Student: How does a nanobody grip a site where oily leucines and a tryptophan lie among charged side chains, with a helix running into an open loop?

Tutor: It has to cover the oily groups while leaving the polar ones with partners or water. Our target is an isochorismatase-like domain-containing protein from Lachnospiraceae. Every structure and outcome here is a prediction, not a measurement.

Student: The target sequence is: MKKILFLIIDMQNGFVNKYTEGLDRKILDFHDKIKDRVITAGTRYVNHEHTACYLFEGWKDCMAGSKEAEIIPTLVPIMERVFDKDKYSCWNEEMRRYIRDDNVEKVYFAGVNTGCCVLHSAFDFYDDLVDCTVIEDLCGSTSGIKEHEEGIAVLRSCITKERVVTAEEALKEINLDLWGSLPCEYNVRKQ

The starting nanobody is: QVQLQESGGGLVQAGDSLRLSCAASGRTSNVFIMGWFRQAPGKEREFVAGILVGSTKTHYADFVKGRFTISRDNVKNTVYLQMNSLKPEDTAVYYCAAMELDALSKTGDIEQYWGQGTQVTVSS

Predicted complex (target, then binder):
């Protein structure tokens, strides 16, 4: 059976603003349609005094232990695991072990920010030969729609247009990829 | 509802080629995948190939190993399975199948439709 991971990047209280509000609902609606077919996990950016964001930008939100660092509560129940990180990319040793030990064959990304954590993670997965796809309308940027669209354009160029899809396209792809993995009678239309 | 009609089966020699066709008719607007399964005598029905409607994205069972190619004519609502380098192990009834998303479902429920099947027999 093909194992598919839905990986939700950094959907934390500190990343909710006018540009990203409602993204958690879109992610939940998509999850309701795919949950029997995929494993769902999240990542969490945990800031501290030695991160690039803290030192170079003076950004002090999402500090370890803060409310801002917590995953948005509505998303907690759908995540079987949450991976902490203090960098843009979530492609660290813990994640590599998880992908390989669980035989994850395909990863779909959602979350924030499209042009930062999502982009960097997707590039690392792609470079390390993990079959990955970004779900563009389940991603967003706290800096606004223009920054989101620029991130999508870079992703299309660098990991291919085929690997940047809508939620509707992702749902269809998941159903295609898993079509042969279930018993024929399990999915037979009832007449 | 969706009706599927296969054609193109027959008796061939090992190494030969065949092209199967499947025409979809009826209420097809929500069909999003078409494809092929097969069932050999005494065996379970197994997936062969699928294609997304409106796309070139395809999926093949491992046993195909590049010998079969699925394609679709968007205008005719017809899907084809080109089968090359046929082996006696490919002998089976080949069924066209289609998936439809239930537009009223909040949980992404799918409905599948099946054709009547077309026999492919590959002799050594």
């Amino acid at each position: 059976m093909k194992k598919i991971l839905f990986l939700i990047i950094d959907m934390q209280n500190g990343f909710v603003n006018k540009y990203t509000e409602g993204l958690d609902r879109k992610i939940l609606d998509f999850h309701d349609k795919i949950k029997d077919r995929v494993i769902t996990a999240g990542t969490r950016y945990v800031n501290h005094e030695h991160t690039a964001c803290y030192l170079f930008e003076g950004w002090k939100d999402c500090m370890a232990g803060s409310k801002e660092a917590e995953i948005i509560p509505t998303l907690v129940p759908i995540m079987e695991r949450v991976f902490d990180k203090d960098k843009y990319s979530c492609w660290n040793e813990e994640m590599r072990r998880y992908i390989r030990d669980d035989n994850v064959e395909k990863v779909y990304f959602a979350g924030v920010n499209t042009g930062c954590c999502v982009l960097h993670s997707a590039f690392d997965f792609y470079d390390d030969l993990v079959d990955c796809t970004v779900i563009e309308d389940l991603c967003g940027s706290t800096s606004g729609i223009k920054e989101h669209e620029e991130g999508i354009a870079v992703l299309r160029s660098c990991i291919t247009k085929e690997r940047v899809v809508t939620a509707e396209e992702a749902l269809k792809e998941i159903n295609l990829d898993l079509w042969g993995s279930l018993p024929c009678e399990y999915n037979v239309r009832k007449q | 509802q969706v009706q599927l009609q296969e054609s193109g089966g027959g008796l061939v020699q090992a190494g030969d080629s065949l092209r199967l066709s499947c025409a979809a008719s009826g209420r097809t607007s929500n069909v999003f995948i078409m494809g092929w399964f097969r069932q050999a005598p005494g065996k379970e029905r197994e997936f062969v190939a699928g294609i997304l409607v409106g796309s070139t994205k395809t999926h093949y069972a491992d046993f195909v190993k590049g010998r079969f190619t699925i394609s679709r004519d968007n205008v005719k609502n017809t899907v084809y399975l080109q089968m090359n380098s046929l082996k006696p192990e490919d002998t089976a009834v080949y069924y066209c199948a289609a998936m439809e998303l239930d537009a009223l479902s909040k949980t992404g429920d799918i409905e599948q439709y099946w054709g009547q099947g077309t026999q492919v027999t590959v002799s050594s």

Tutor: Numbering runs sequentially along each chain, without an antibody scheme. Mutations are always in the binder, and each variant is compared with the template, the best design so far.

Student: Binder L52 in CDR2 lies against target K172, E173 and L176, while K57 salt-bridges E173 and hydrogen-bonds to the E162 backbone. Do L to D at position 52 and K to N at position 57 reduce the binder's hold?

Tutor: Yes, the predicted hold is reduced. Both new residues only graze the target. Losing oily cover and a salt bridge, with an acid brought near target E173, probably explains it.

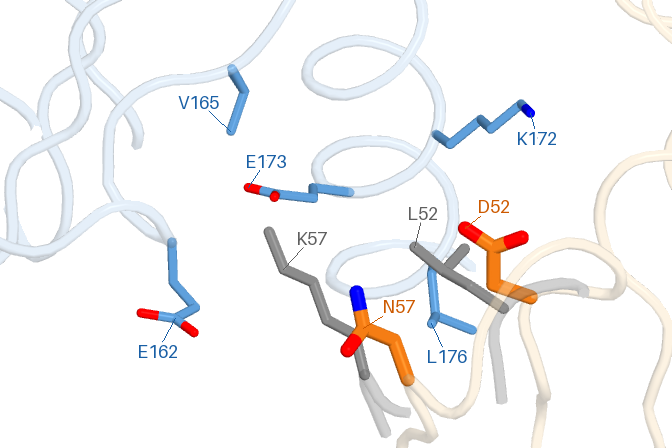
L to D at position 52 and K to N at position 57 near target E162, K172, E173 and L176, with old side chains gray, new ones orange and target residues blue. In every panel, a dashed line is a polar contact in that particular model; only those that persist from model to model count as bonds in the text.

Student: Binder G50 in CDR2 just brushes target L176 and W179. Would G to S at position 50, with L to F at position 52, tighten or loosen the grip?

Tutor: Loosen it greatly, by prediction. No reliable binding arrangement emerges. Both mutations add bulk against the target helix, so crowding is plausible.

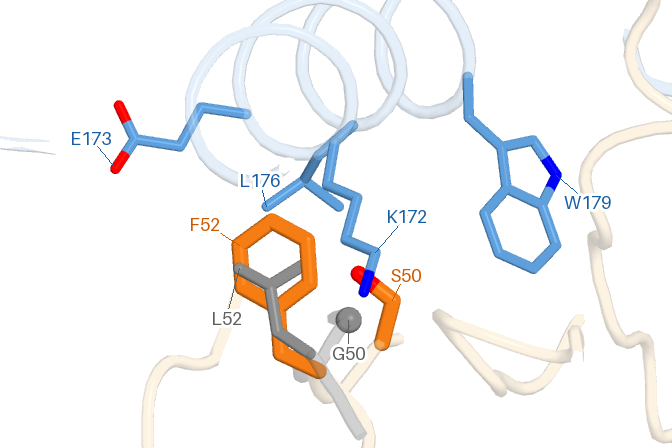
G to S at position 50 and L to F at position 52 near target K172, E173, L176 and W179.

Student: Binder G35 in CDR1 grazes target W179, and G108 in CDR3 grazes target K33 and R37. Should I expect G to L at position 35 and G to N at position 108 to boost binding?

Tutor: No, expect a steep decline, with no trustworthy pose. Leucine may fill space that the target's tryptophan needs, though either mutation could be responsible.

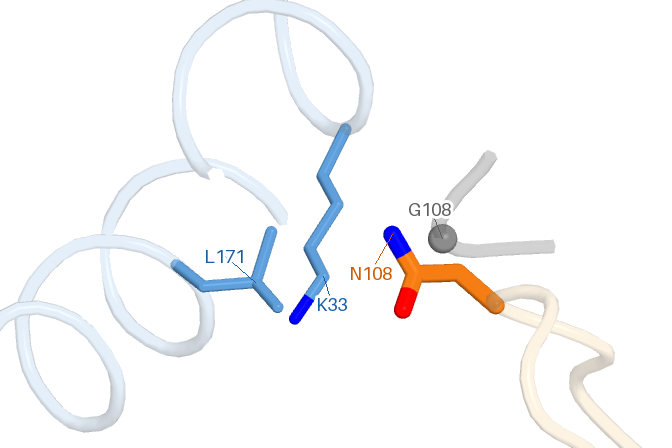
G to N at position 108 near target K33 and L171.

Student: In CDR3, binder K106 and T107 lightly touch target D32 and K33, with T107 also near target R37. How would K to A at position 106 and T to I at position 107 change the interaction?

Tutor: The prediction is essentially unchanged. Both now only skim target K33, suggesting that these side chains contribute little. We keep the template.

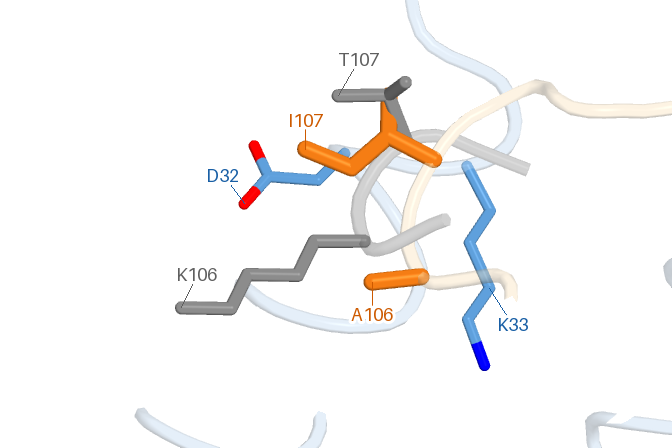
K to A at position 106 and T to I at position 107 near target D32 and K33.

Student: Binder H59 in CDR2 rests on target L176 and D177 and hydrogen-bonds to the D177 backbone. I110 in CDR3 brushes target R37, N175 and N187. Do H to R at position 59 and I to V at position 110 weaken the hold?

Tutor: No, the modelled hold becomes firmer, and this is the new template. R59 hydrogen-bonds to the backbone of target L176, D177 and W179, while V110 makes only light contact. Arginine may suit the exposed carbonyls at the helix end, but the valine's share is unknown.

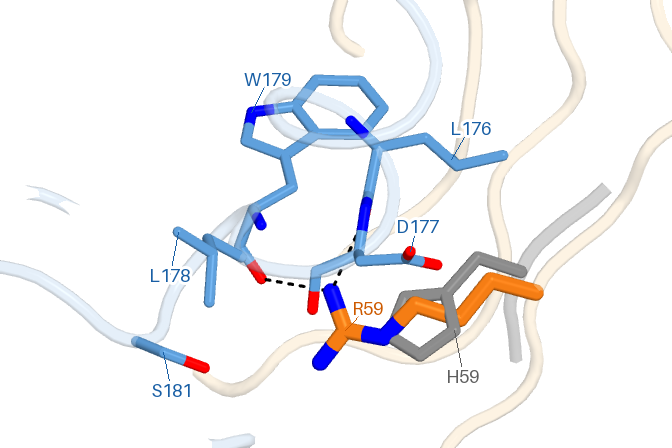
H to R at position 59 near target L176, D177 and W179.

Student: Binder F32 in CDR1 leans on target K172 and N175. Would F to K at position 32, with R to I at position 59 at that helix end, tighten or loosen the grip?

Tutor: It is predicted to loosen sharply. I59 still packs but makes no hydrogen bonds, and binder Q112 loses its packing on target W179. Binder K32 touches only target K172, where like charges may repel.

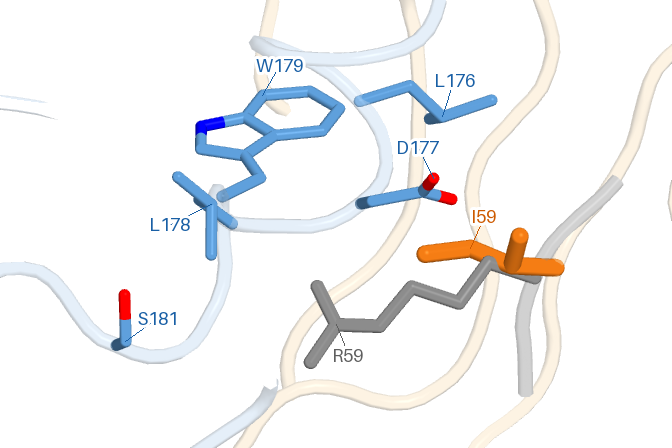
R to I at position 59 near target L176, D177 and W179.

Student: Binder E111 in CDR3 salt-bridges target R189. Should I expect a boost from E to Q at position 111 and R to N at position 59?

Tutor: No, expect no real change, so the template stays. N59 keeps hydrogen bonds to the backbone of target L176 and D177, while Q111 merely grazes target V188. Neither arginine nor that salt bridge seems essential.

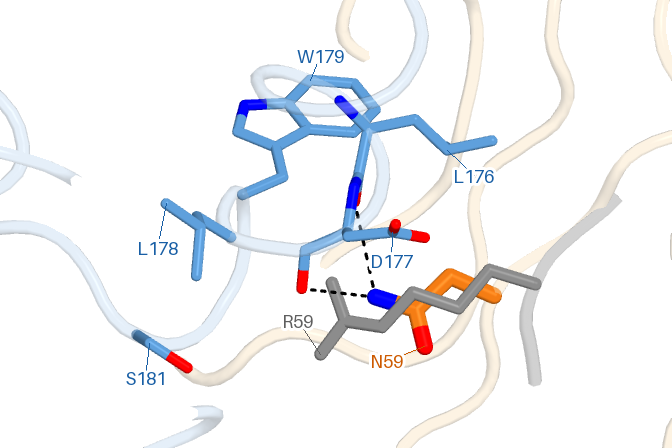
R to N at position 59 near target L176, D177 and W179.

Student: Binder Y113 in CDR3 lies on target Q191. How would Y to P at position 113, with G to P at position 35 beside target W179, change the interaction?

Tutor: It would weaken it severely in the model, leaving no dependable pose. Proline restricts the backbone and removes a hydrogen-bond donor, so either mutation might distort the nanobody.

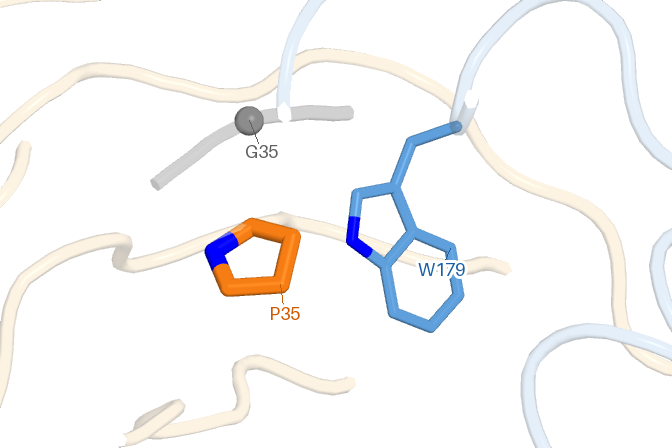
G to P at position 35 near target W179.

Student: Do F to S at position 32, beside target K172 and N175, and Y to F at position 113, beside target Q191, reduce the hold?

Tutor: No, the computed hold is about the same, and neither is kept. Binder S32 still touches target K172, while F113 has no lasting contact. Binder L101 gains packing on K172, and G108 a backbone hydrogen bond to target R37, perhaps compensating.

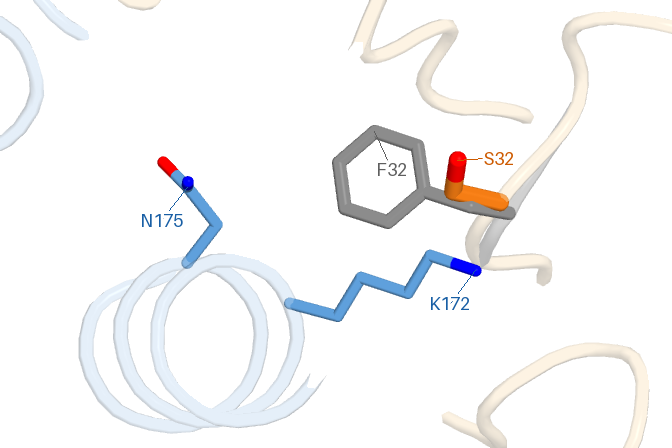
F to S at position 32 near target K172 and N175.

Student: Binder L101 in CDR3 sits against target L171. Would L to I at position 101, with G to I at position 35, tighten or loosen the grip?

Tutor: Loosen it markedly, the prediction says. I35 packs on target W179, but the binder shifts, I33 loses that tryptophan and I101 has no stable contact. Every replacement of G35 has accompanied a large loss, suggesting that W179 needs the room, though none comes alone.

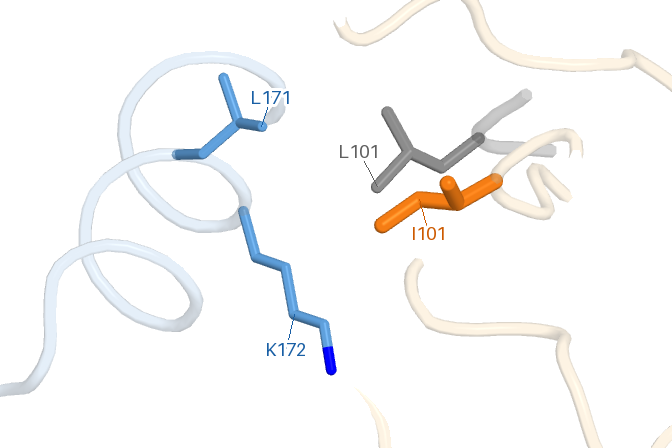
L to I at position 101 near target L171 and K172.

Student: In this template, binder K57 rests on target E173, and E111 pairs with target R189. Should I expect K to H at position 57 and E to Y at position 111 to boost binding?

Tutor: No, expect a large drop, without a credible pose. Tyrosine may be too bulky beside the target's loop, but there are no contacts to settle the cause.

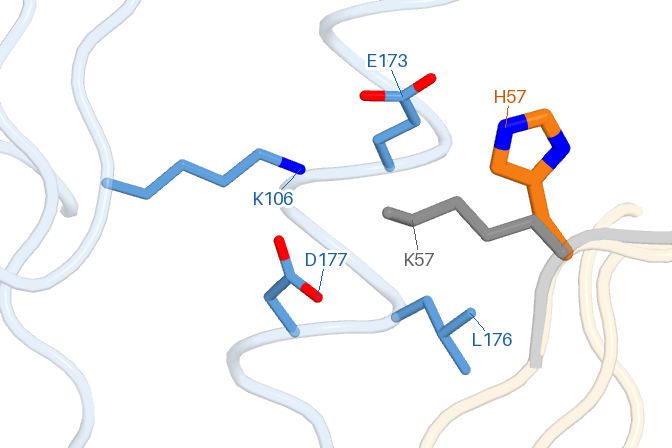
K to H at position 57, overlaid on the template's pose, near target K106, E173, L176 and D177.

Student: Binder I33 in CDR1 packs against target N175, L176 and W179. How would I to A at position 33, with K to Y at position 57 beside target E173, change the interaction?

Tutor: It is predicted to strengthen it, and both mutations enter the template. A33 only grazes target W179. Y57 lies across target E173, L176 and D177 and hydrogen-bonds to target K106 and D177. A ring with a polar tip plausibly suits this mixed surface, though the smaller alanine may also help.

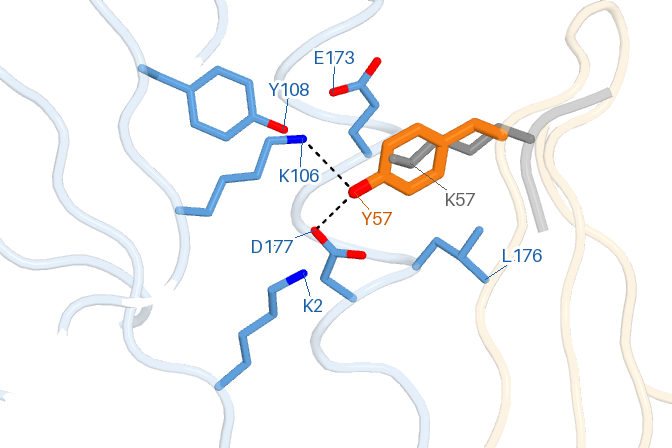
K to Y at position 57 near target K106, E173, L176 and D177.

Student: Given those contacts, do A to P at position 33 and Y to H at position 57 reduce the hold?

Tutor: Yes, the expected hold is weaker. P33 gains packing on target W179. H57 keeps a hydrogen bond to target D177 but loses the one to target K106. Histidine may be too short, or proline may strain CDR1.

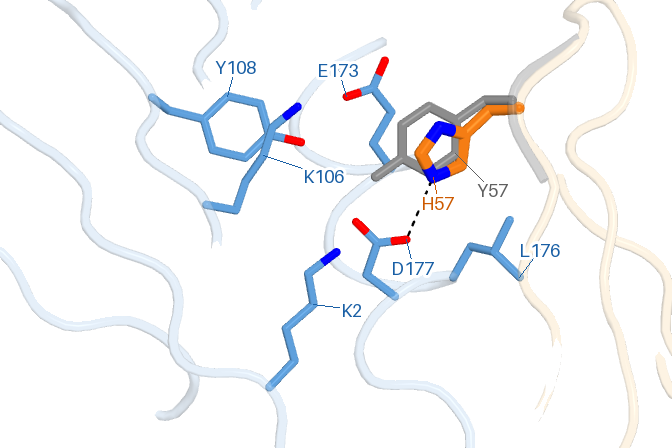
Y to H at position 57 near target K106, E173, L176 and D177.

Student: Binder F32 still touches target K172 and N175, while D109 in CDR3 has no regular partner. Would F to D at position 32 and D to E at position 109 tighten or loosen the grip?

Tutor: Loosen it, by prediction. Binder D32 salt-bridges target K172, and E109 pairs with target K190. However, the pose shifts, taking binder F47 off target W179 and Y57 out of its bond with target K106. The charge pairs apparently don't repay those losses.

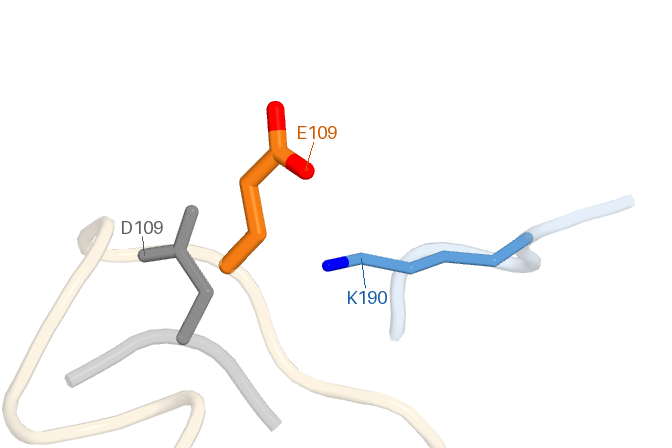
D to E at position 109 near target K190, with the old binder overlaid on the new pose.

Student: Binder R59 still bonds to the helix end, but E111 now lacks a steady contact. Should I expect R to L at position 59 and E to M at position 111 to boost binding?

Tutor: No, expect much the same, so the template stands. L59 packs on target L176 and D177 without hydrogen bonds. M111 lies on target N187 and R189, and the backbone of binder V110 bonds to N187. Gains along the loop may offset the loss.

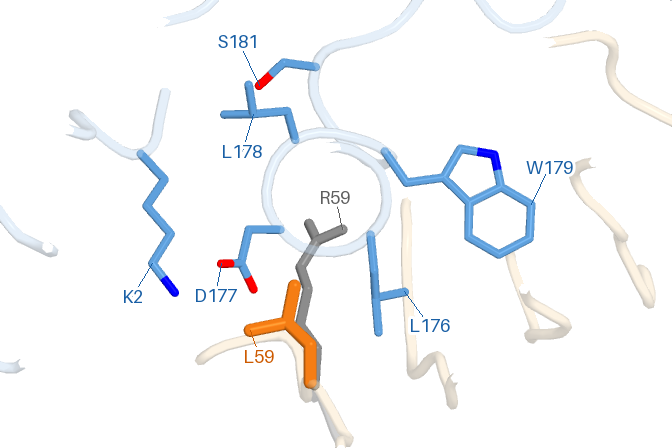
R to L at position 59 near target L176, D177 and W179.

Student: Binder A33 brushes target W179, and G50 brushes target L176. How would A to D at position 33 and G to A at position 50 change the interaction?

Tutor: It would weaken it greatly in the model, with no convincing pose. Burying an acid beside oily residues is probably costly, and position 50 may lack room even for a methyl group.

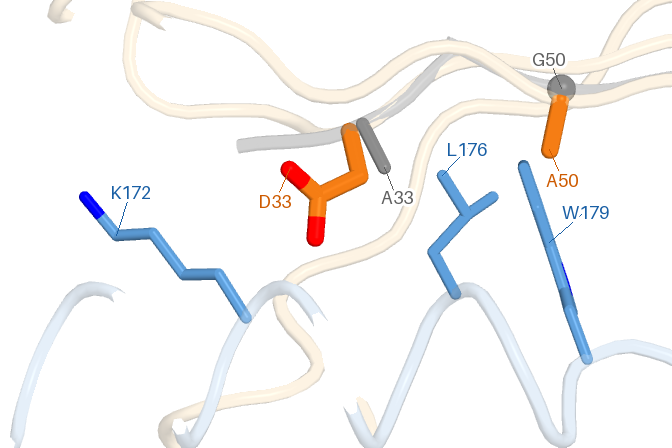
A to D at position 33 and G to A at position 50, overlaid on the template's pose, near target K172, L176 and W179.

Student: With binder R59 on the helix end and E111 unpartnered, do R to H at position 59 and E to T at position 111 reduce the hold?

Tutor: No, the predicted hold becomes firmer, giving a new template. H59 resumes its original contacts. T111 hydrogen-bonds to target N187 and packs on R189, while binder F37 and R45 gain packing on target C184. Threonine may seat the loop better, though its effect isn't isolated.

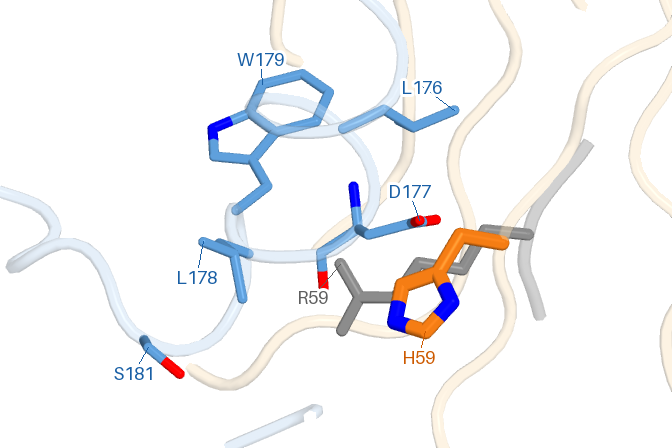
R to H at position 59 near target L176, D177 and W179.

Student: Which design is best overall?

Tutor: That one, predicted to bind far better than the start. It carries I to A at position 33, K to Y at position 57, I to V at position 110 and E to T at position 111.

Its sequence is: QVQLQESGGGLVQAGDSLRLSCAASGRTSNVFAMGWFRQAPGKEREFVAGILVGSTYTHYADFVKGRFTISRDNVKNTVYLQMNSLKPEDTAVYYCAAMELDALSKTGDVTQYWGQGTQVTVSS

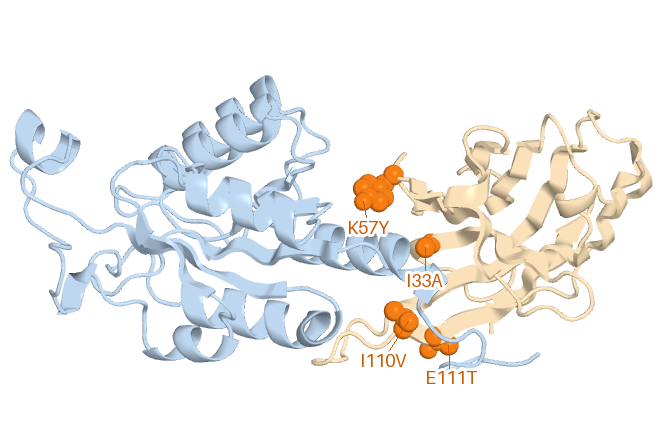
The final complex, with the target pale blue, the binder pale orange and side chains that differ from the start as orange spheres.

Student: So what does this target want from a binder?

Tutor: The predictions favor surrounding target W179 with the binder's hydrophobic F37, F47, A97 and M99, leaving glycine at positions 35 and 50. Binder L52 and L101 cover the target helix, and tyrosine at position 57 combines packing with hydrogen bonds to target K106 and D177. Position 59 is accommodating, with histidine or arginine in the leading designs.

Along the target's loop, they favor hydrogen bonding. Binder Q112 bonds to target W179 and the backbone between P183 and R189, supported by the V110 backbone, a small polar T111 and framework W114.

Because mutations come in pairs, individual blame is uncertain. Still, the predictions argue against side chains at binder positions 35 and 50, charges at 32, acids at 33 and 52, prolines at 33 and 113, and salt bridges gained at the expense of packing around target W179.